Designing a nanobody against an antibiotic biosynthesis monooxygenase

How can a binder cover a surface that is both oily and charged? This site on the antibiotic biosynthesis monooxygenase from Actinomycetes bacterium spans helices and strands, with nonpolar side chains lying among arginines and glutamates. Burying the nonpolar groups is favorable, but any charge buried with them needs a partner to replace the water it loses.

Target sequence: MFALVVRFELRPEAVDDFDSLTSRTLAGIRADEGGTLLYVAARIADAPCSRVFMEIYSDRDAFDTHEQSSHTRRFLAERETMIESYRVEFLEPIDGKFPTW

Starting nanobody: QVQLQESGGGLVQAGGSLRLSCAASGTIYSTDSTGWYRQAPGKEREFVATILYDGTTAYADSVKGRFTISRDNAKNTVYLQMNSLKPEDTAVYYCAVWKFEEGGKRYWGQGTQVTVSS

Backbone model:
Amino acid sequence: MFALVVRFELRPEAVDDFDSLTSRTLAGIRADEGGTLLYVAARIADAPCSRVFMEIYSDRDAFDTHEQSSHTRRFLAERETMIESYRVEFLEPIDGKFPTW
Amino acid sequence: QVQLQESGGGLVQAGGSLRLSCAASGTIYSTDSTGWYRQAPGKEREFVATILYDGTTAYADSVKGRFTISRDNAKNTVYLQMNSLKPEDTAVYYCAVWKFEEGGKRYWGQGTQVTVSS
């Protein structure tokens, strides 16, 4: 598995736009990405202008497929108008229970 | 490590054009993005434009239709063509690279001054 966590710091005026862009990106992920095992966008309770994405792919090739998709290319370009910064932690899963939703 | 060198700034009259260059020393990977930012005196640094490795772009609303970002992967260089310049575009322009595989670390150039006179 190939896994990462991304924390975004958003411009306050762009929070709603970022959530909308995320929702449209997730629509593409659901429709086209069989190798994307988990993709969750989350709020942080005490940080209204921050978001965390939790991402797990079957392998590096599945991640590369996600990165090359049109919905992801749009997200990667357009988010630059909305974010102040981001941080990525690359993860090696050691155990887990996956959701069924 | 990446080092970035901007060039092409200067003084220009309103309505004029300038082309900025950002030459990178070091490897830019397909997962990285390169962008232009600007900082006017007394203001926060703000986003101008970005270009992904595959040529996908996005722009701040204030520059759409006037500025064009492009890249030459063979020269490891990104350009900003600035047309229809306005006094409000006066700022120090910075090139930056977001290094995805370094956890999203952003490297900055030293900046180049653009001054637009009325």
């Amino acid at each position: 598995m190939f896994a990462l966590v991304v924390r975004f710091e958003l411009r306050p005026e762009a929070v709603d736009d970022f959530d909308s862009l995320t929702s449209r990106t997730l629509a593409g992920i659901r429709a086209d990405e069989g190798g994307t095992l988990l993709y969750v966008a989350a709020r942080i309770a005490d940080a209204p202008c921050s978001r965390v994405f939790m991402e797990i792919y079957s392998d590096r090739d599945a991640f590369d497929t996600h990165e090359q998709s049109s919905h992801t290319r749009r997200f990667l370009a357009e988010r630059e108008t909305m974010i102040e910064s981001y941080r990525v932690e690359f993860l090696e899963p050691i155990d887990g229970k996956f959701p069924t939703w | 490590q990446v080092q970035l060198q901007e060039s092409g700034g200067g003084l220009v009259q309103a309505g004029g054009s300038l082309r900025l260059s950002c030459a990178a020393s070091g490897t830019i990977y397909s997962t990285d993005s390169t962008g232009w930012y600007r900082q006017a005196p007394g203001k926060e640094r703000e986003f101008v434009a970005t270009i992904l490795y595959d040529g996908t772009t996005a722009y701040a609303d204030s520059v759409k239709g006037r500025f064009t970002i492009s890249r030459d992967n063979a020269k490891n260089t990104v350009y900003l063509q600035m047309n229809s310049l306005k006094p409000e575009d006066t700022a120090v322009y910075y090139c930056a690279v977001w290094k995805f595989e370094e956890g999203g670390k952003r490297y900055w150039g030293q900046g180049t001054q653009v001054t637009v006179s009325s």

Residues are numbered sequentially along each chain, not by an antibody scheme. All structures and outcomes here are computed, not measured, and come from assessing predicted interfaces.

At the start, the nanobody's CDR2 and framework face the target helix carrying Arg73 and Glu80, while CDR3 reaches the strands. Each round mutates the running best and is compared with it.

Round 1 makes D54R in CDR2, and the design ranks far worse. The binder's Asp54 forms a salt bridge with target Arg73, whereas the variant has no reliable docking position. Replacing attraction with repulsion is the likely cause.

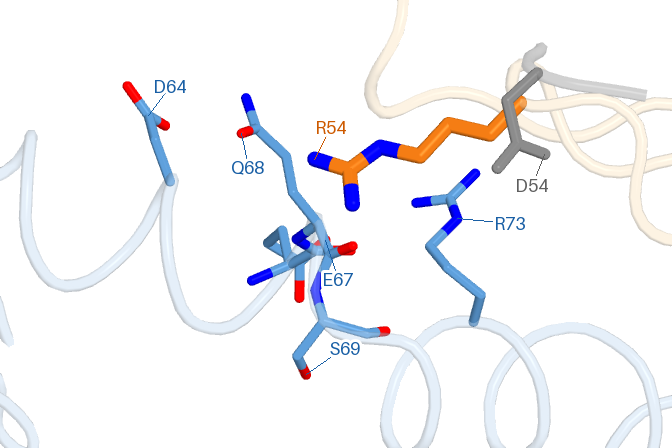
D54R overlaid on the earlier pose near target Glu67, Gln68 and Arg73, with the old side chain gray, the new one orange and target residues blue. Each close-up shows one of several predicted models, with close polar atoms joined by dashes; a bond that most other predictions lack is treated as absent in the text.

Round 2 combines L52F+G103A, and predicted binding is much weaker. In CDR2, Leu52 rests against target Arg73, Leu76 and Ala77; in CDR3, Gly103 hydrogen-bonds backbone to backbone with target Val88. The variant cannot be placed with confidence, and either mutation could be responsible.

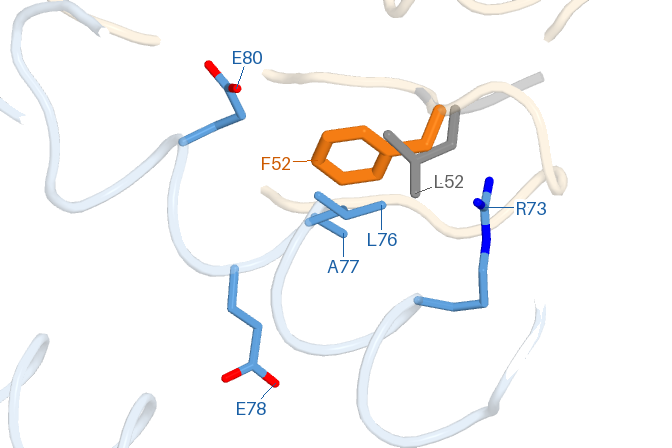
L52F laid onto the earlier pose beside target Arg73, Leu76 and Ala77.

Round 3 brings T31N+Y53D, which ranks better. In CDR2, Tyr53 only grazes target Arg73, but Asp53 forms a salt bridge with it. CDR1 position 31 remains in light contact, now with target Arg60 and Phe63 as well as Glu67. The binder also gains hydrogen bonds from the Ser30 backbone to Arg73 and from Ser33 to target Glu80. Better polar pairing plausibly helps, though the credit cannot be divided. Both mutations enter the running best.

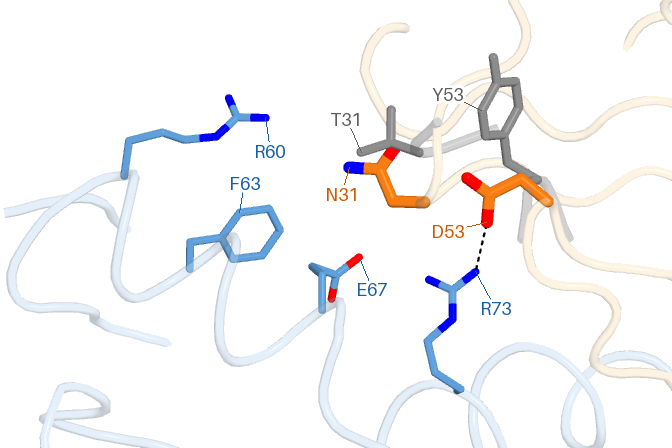
T31N+Y53D with target Arg60, Phe63, Glu67 and Arg73.

In round 4, R106T in CDR3 is predicted to impair binding. Arg106 only brushes target Glu84 in the running best, and threonine makes no lasting contact. The binder's Trp98 picks up target Ile83 but loses its hydrogen bond to Glu80, so the cost may be indirect.

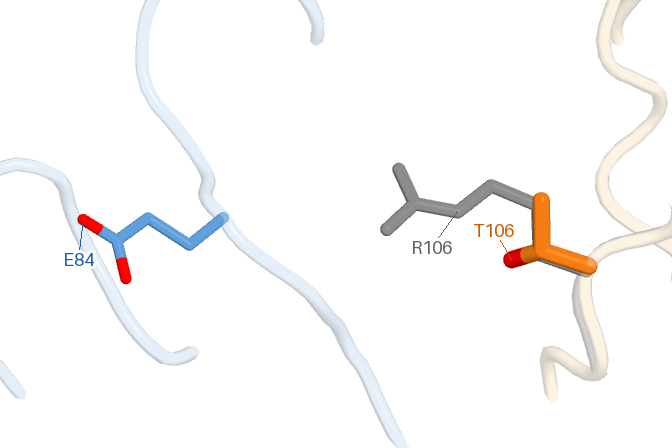
R106T near target Glu84.

Round 5 places S33D in CDR1, giving what is expected to be a weaker binder. Ser33 hydrogen-bonds to target Glu80. Aspartate finds a salt bridge with target Arg79, but brings its negative charge close to Glu80. That repulsion and the lost hydrogen bond apparently outweigh the new pair.

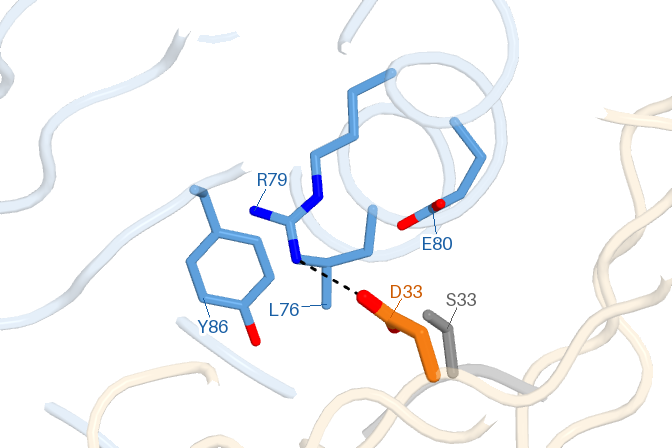
S33D among target Leu76, Arg79, Glu80 and Tyr86.

Round 6 tests L52F alone, and it ranks far worse. Of the target residues that leucine touches, phenylalanine keeps Leu76 and gives up Arg73 and Ala77. The hydrogen bonds from binder Ser30 to Arg73, and from Ser33 and framework Tyr37 to Glu80, also disappear. The rigid ring probably fits poorly against the helix and shifts its neighbors.

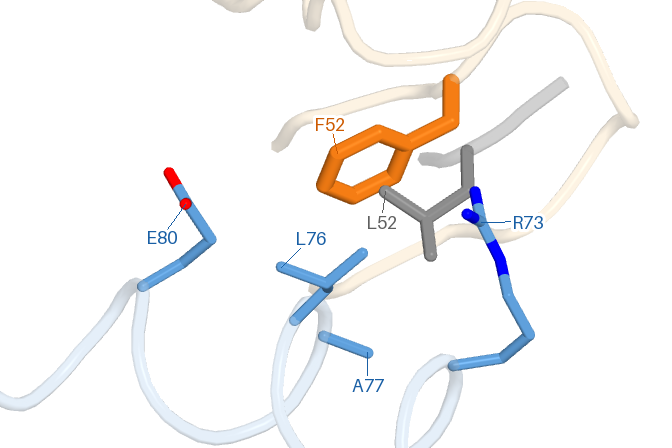
L52F against target Arg73, Leu76, Ala77 and Glu80.

Round 7 alters CDR3 with E101K+G104M, a pair predicted to destabilize the complex greatly. Beforehand, Glu101 has a salt bridge with target Arg60, and Gly104 lightly touches target Tyr86 and Val88. Afterward, no dependable pose emerges. Lysine may repel Arg60, or methionine may crowd the loop.

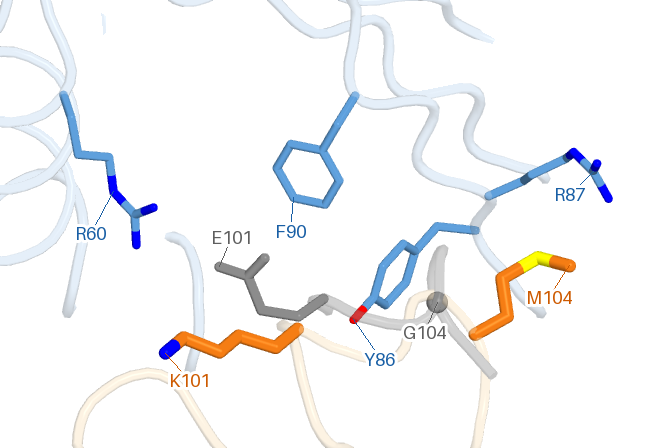
E101K+G104M near target Arg60, Tyr86, Arg87 and Phe90.

With S30D+D54R in round 8, predicted binding is much weaker. The binder's Ser30 hydrogen-bonds to target Gln68 and, through its backbone, to Arg73, which also pairs with Asp54. The variant's placement is uncertain. D54R does comparable damage alone in round 1, so little can be learned about S30D.

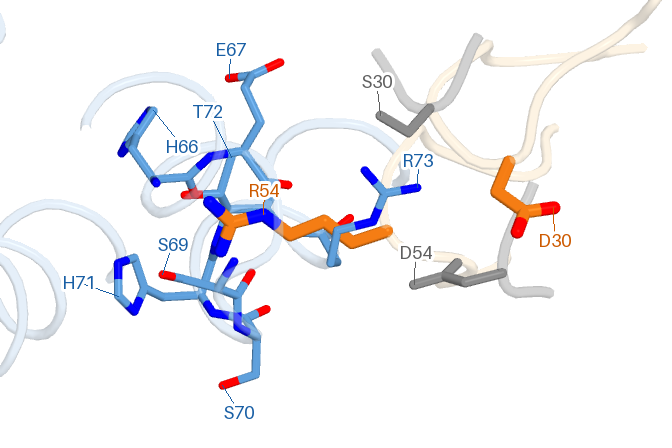
S30D+D54R overlaid on the earlier pose beside target Glu67, Ser69 and Arg73.

Round 9 introduces E101Y, which is predicted to improve binding. Glutamate's salt bridge with target Arg60 gives way to a hydrogen bond, and the tyrosine ring lies against both Arg60 and target Phe90. Next door, binder Phe100 adds contact with target Tyr86. Tyrosine seems to suit this mixed patch because it offers a polar partner while covering nonpolar surface. The running best now includes Tyr101.

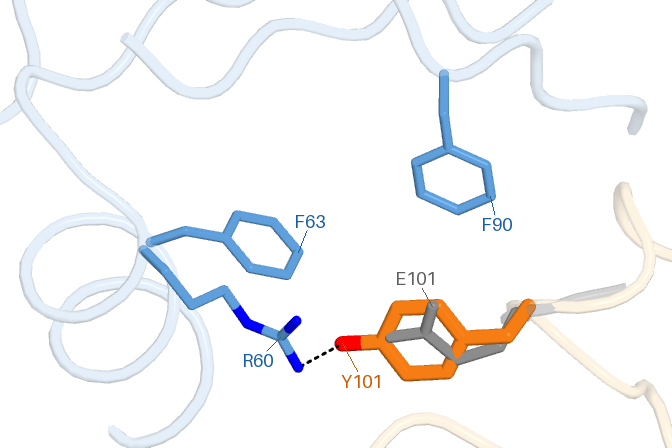
E101Y with target Arg60, Phe63 and Phe90.

Round 10 tries G103N and ranks about the same. Asparagine preserves the binder's backbone pairing with target Val88 and adds another hydrogen bond to that backbone, while glycine's bond to target Arg87 goes. Gain and loss may cancel, and Gly103 stays.

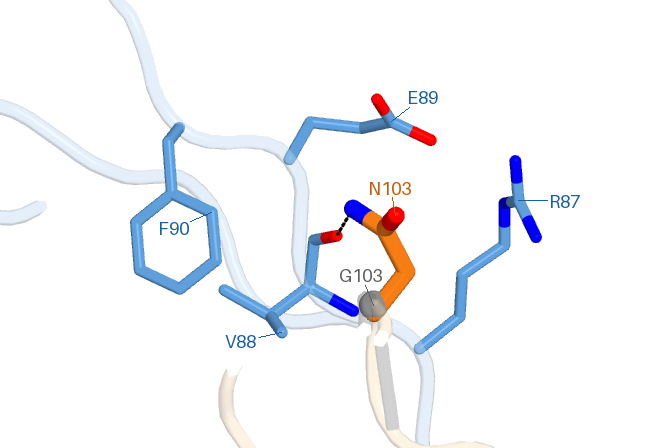
G103N alongside target Arg87, Val88 and Phe90.

In round 11, D53E+W98R is predicted to stabilize the complex. Position 53 trades its salt bridge with target Arg73 for a faint touch. In CDR3, Trp98 hydrogen-bonds to target Glu80 and lies on Ser85 and Tyr86; Arg98 instead forms a salt bridge with Glu80 and rests against both it and Tyr86. Binder Ser33 also settles against Glu80, and Ala58 against target Glu78. The new charge pair is an appealing explanation, but neither mutation is tested alone. Both are carried forward.

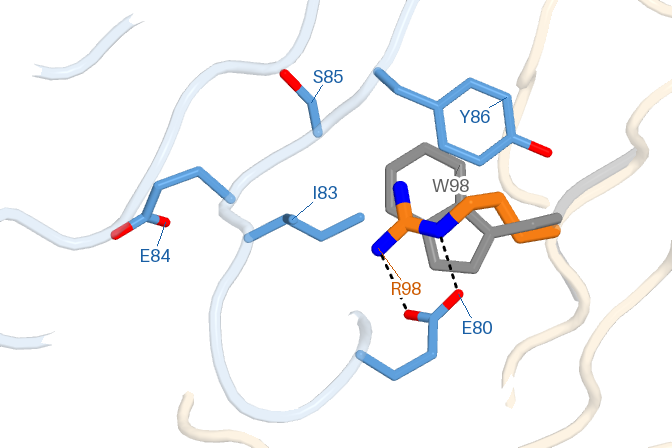
W98R facing target Glu80, Ser85 and Tyr86.

Round 12 makes N31F, and the result is expected to be a far weaker binder. In the running best, Asn31 hydrogen-bonds to target Glu67; phenylalanine holds no steady contact. Binder Ser30 loses its bond to Arg73 and Ser33 loses its hold on Glu80. CDR3 gains some contacts, but these apparently cannot make up for a loosened CDR1.

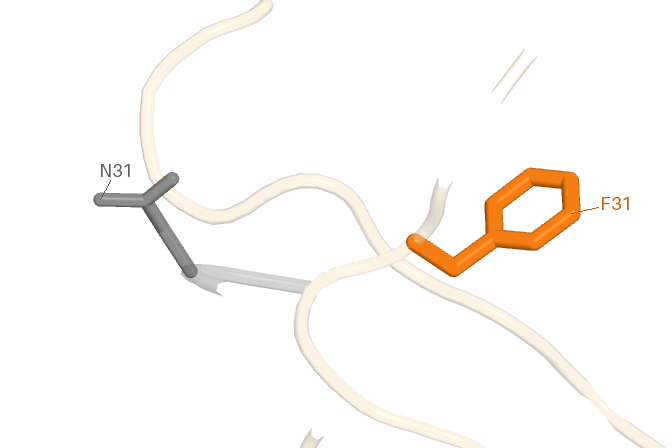
N31F with the old binder laid onto the new pose, and no target residue near enough to draw.

Round 13 pairs L52M+G104M and ranks much worse. Met52 keeps target Leu76 and Ala77 but loses Arg73. Met104 goes well beyond glycine's light touch, lying along target Ser85, Tyr86 and Arg87 and pairing with the Tyr86 backbone. However, binder Phe100 leaves target Leu4 and Phe63, and Ser30 loses its bond to Arg73. The new contacts may come at the expense of more valuable ones, with the blame unresolved between the mutations.

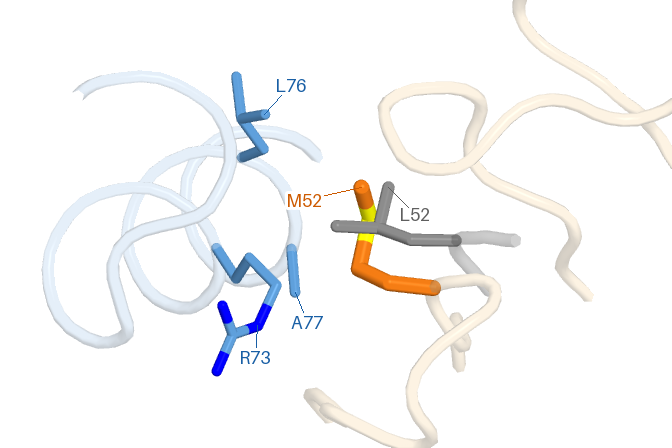
L52M beside target Arg73, Leu76 and Ala77.

Round 14 isolates G103A, and predicted binding is weaker. Alanine touches target Arg87 but loses glycine's backbone pairing with Val88. Since the larger asparagine keeps that pairing and is tolerated, the lost bond is a likelier explanation than size.

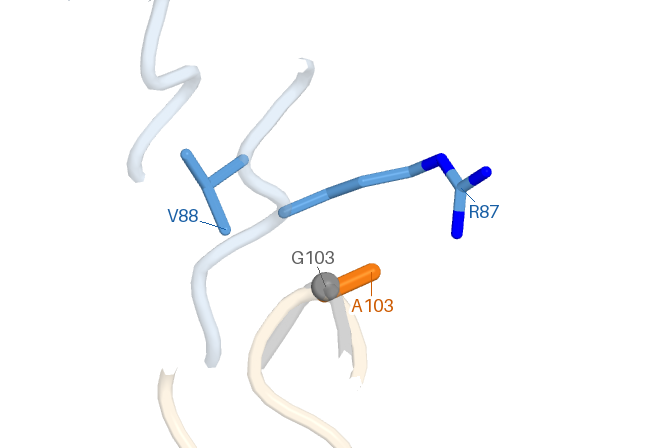
G103A next to target Arg87 and Val88.

In round 15, R98F is predicted to impair binding. Phenylalanine covers target Glu80, Ser85 and Tyr86, but cannot replace arginine's salt bridge. Binder Tyr37 also loses its hydrogen bond to Glu80, and Ala58 its contact with Glu78. Covering a carboxylate while removing its partners is probably costly.

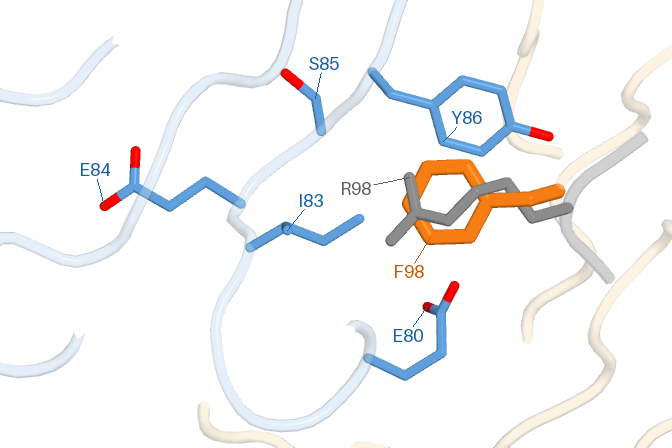
R98F with target Glu80, Ser85 and Tyr86.

Round 16 combines S30K+G103D, which ranks far worse. Lys30 retains serine's backbone bond to target Arg73. Asp103 touches target Arg87 and hydrogen-bonds to the Val88 backbone, but glycine's backbone-to-backbone pairing is gone. Binder Phe100 also loses target Leu4, Phe63 and Val88. A displaced CDR3 could explain the drop, although neither mutation is isolated.

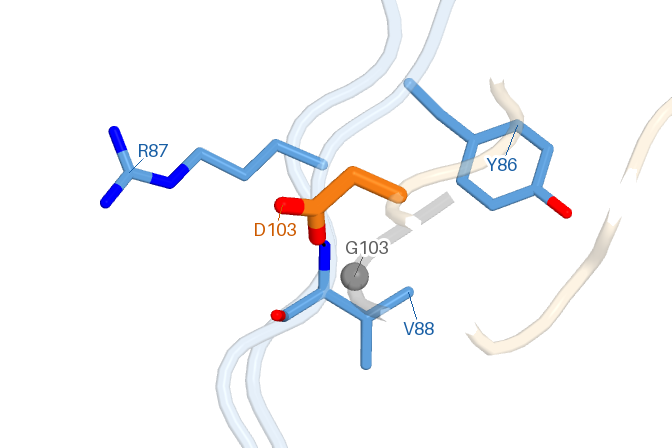
G103D beside target Tyr86, Arg87 and Val88.

The overall best is the round 11 design, which differs from the start by T31N+Y53E+W98R+E101Y. It ranks far better than the starting nanobody, and its interface is predicted with confidence.

Final nanobody: QVQLQESGGGLVQAGGSLRLSCAASGTIYSNDSTGWYRQAPGKEREFVATILEDGTTAYADSVKGRFTISRDNAKNTVYLQMNSLKPEDTAVYYCAVRKFYEGGKRYWGQGTQVTVSS

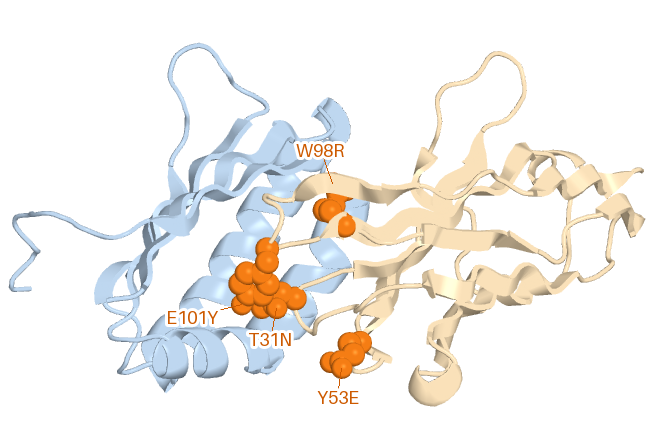
The whole final complex, with the target pale blue, the binder pale orange and side chains that differ from the start as orange spheres.

Along the target's helices, the predictions favor well-matched polar partners around snug nonpolar contact. Target Arg73 pairs with an acid at binder position 54, and Glu67 with a small polar residue such as Asn31. Target Glu80 is best served by hydrogen-bond donors and positive charge, supplied by Ser33, Tyr37 and Arg98. Binder Leu52 fits against Leu76 and Ala77, with Phe47, Thr50 and Ala58 extending the helix contact.

Toward the strands, the predictions favor aromatic rings and backbone pairing. Binder Phe100, never itself mutated, covers target Leu4, Phe63, Tyr86, Val88 and Phe90, while Tyr101 serves both Arg60 and Phe90. Binder position 103 does best with glycine or asparagine, which preserve the pairing with Val88, and Arg106 near target Glu84 is worth keeping.

They disfavor a positive charge at binder position 54, an acid at 33, phenylalanine at 31, 52 or 98, and new contacts gained while Phe100 or the Val88 backbone pairing is dislodged.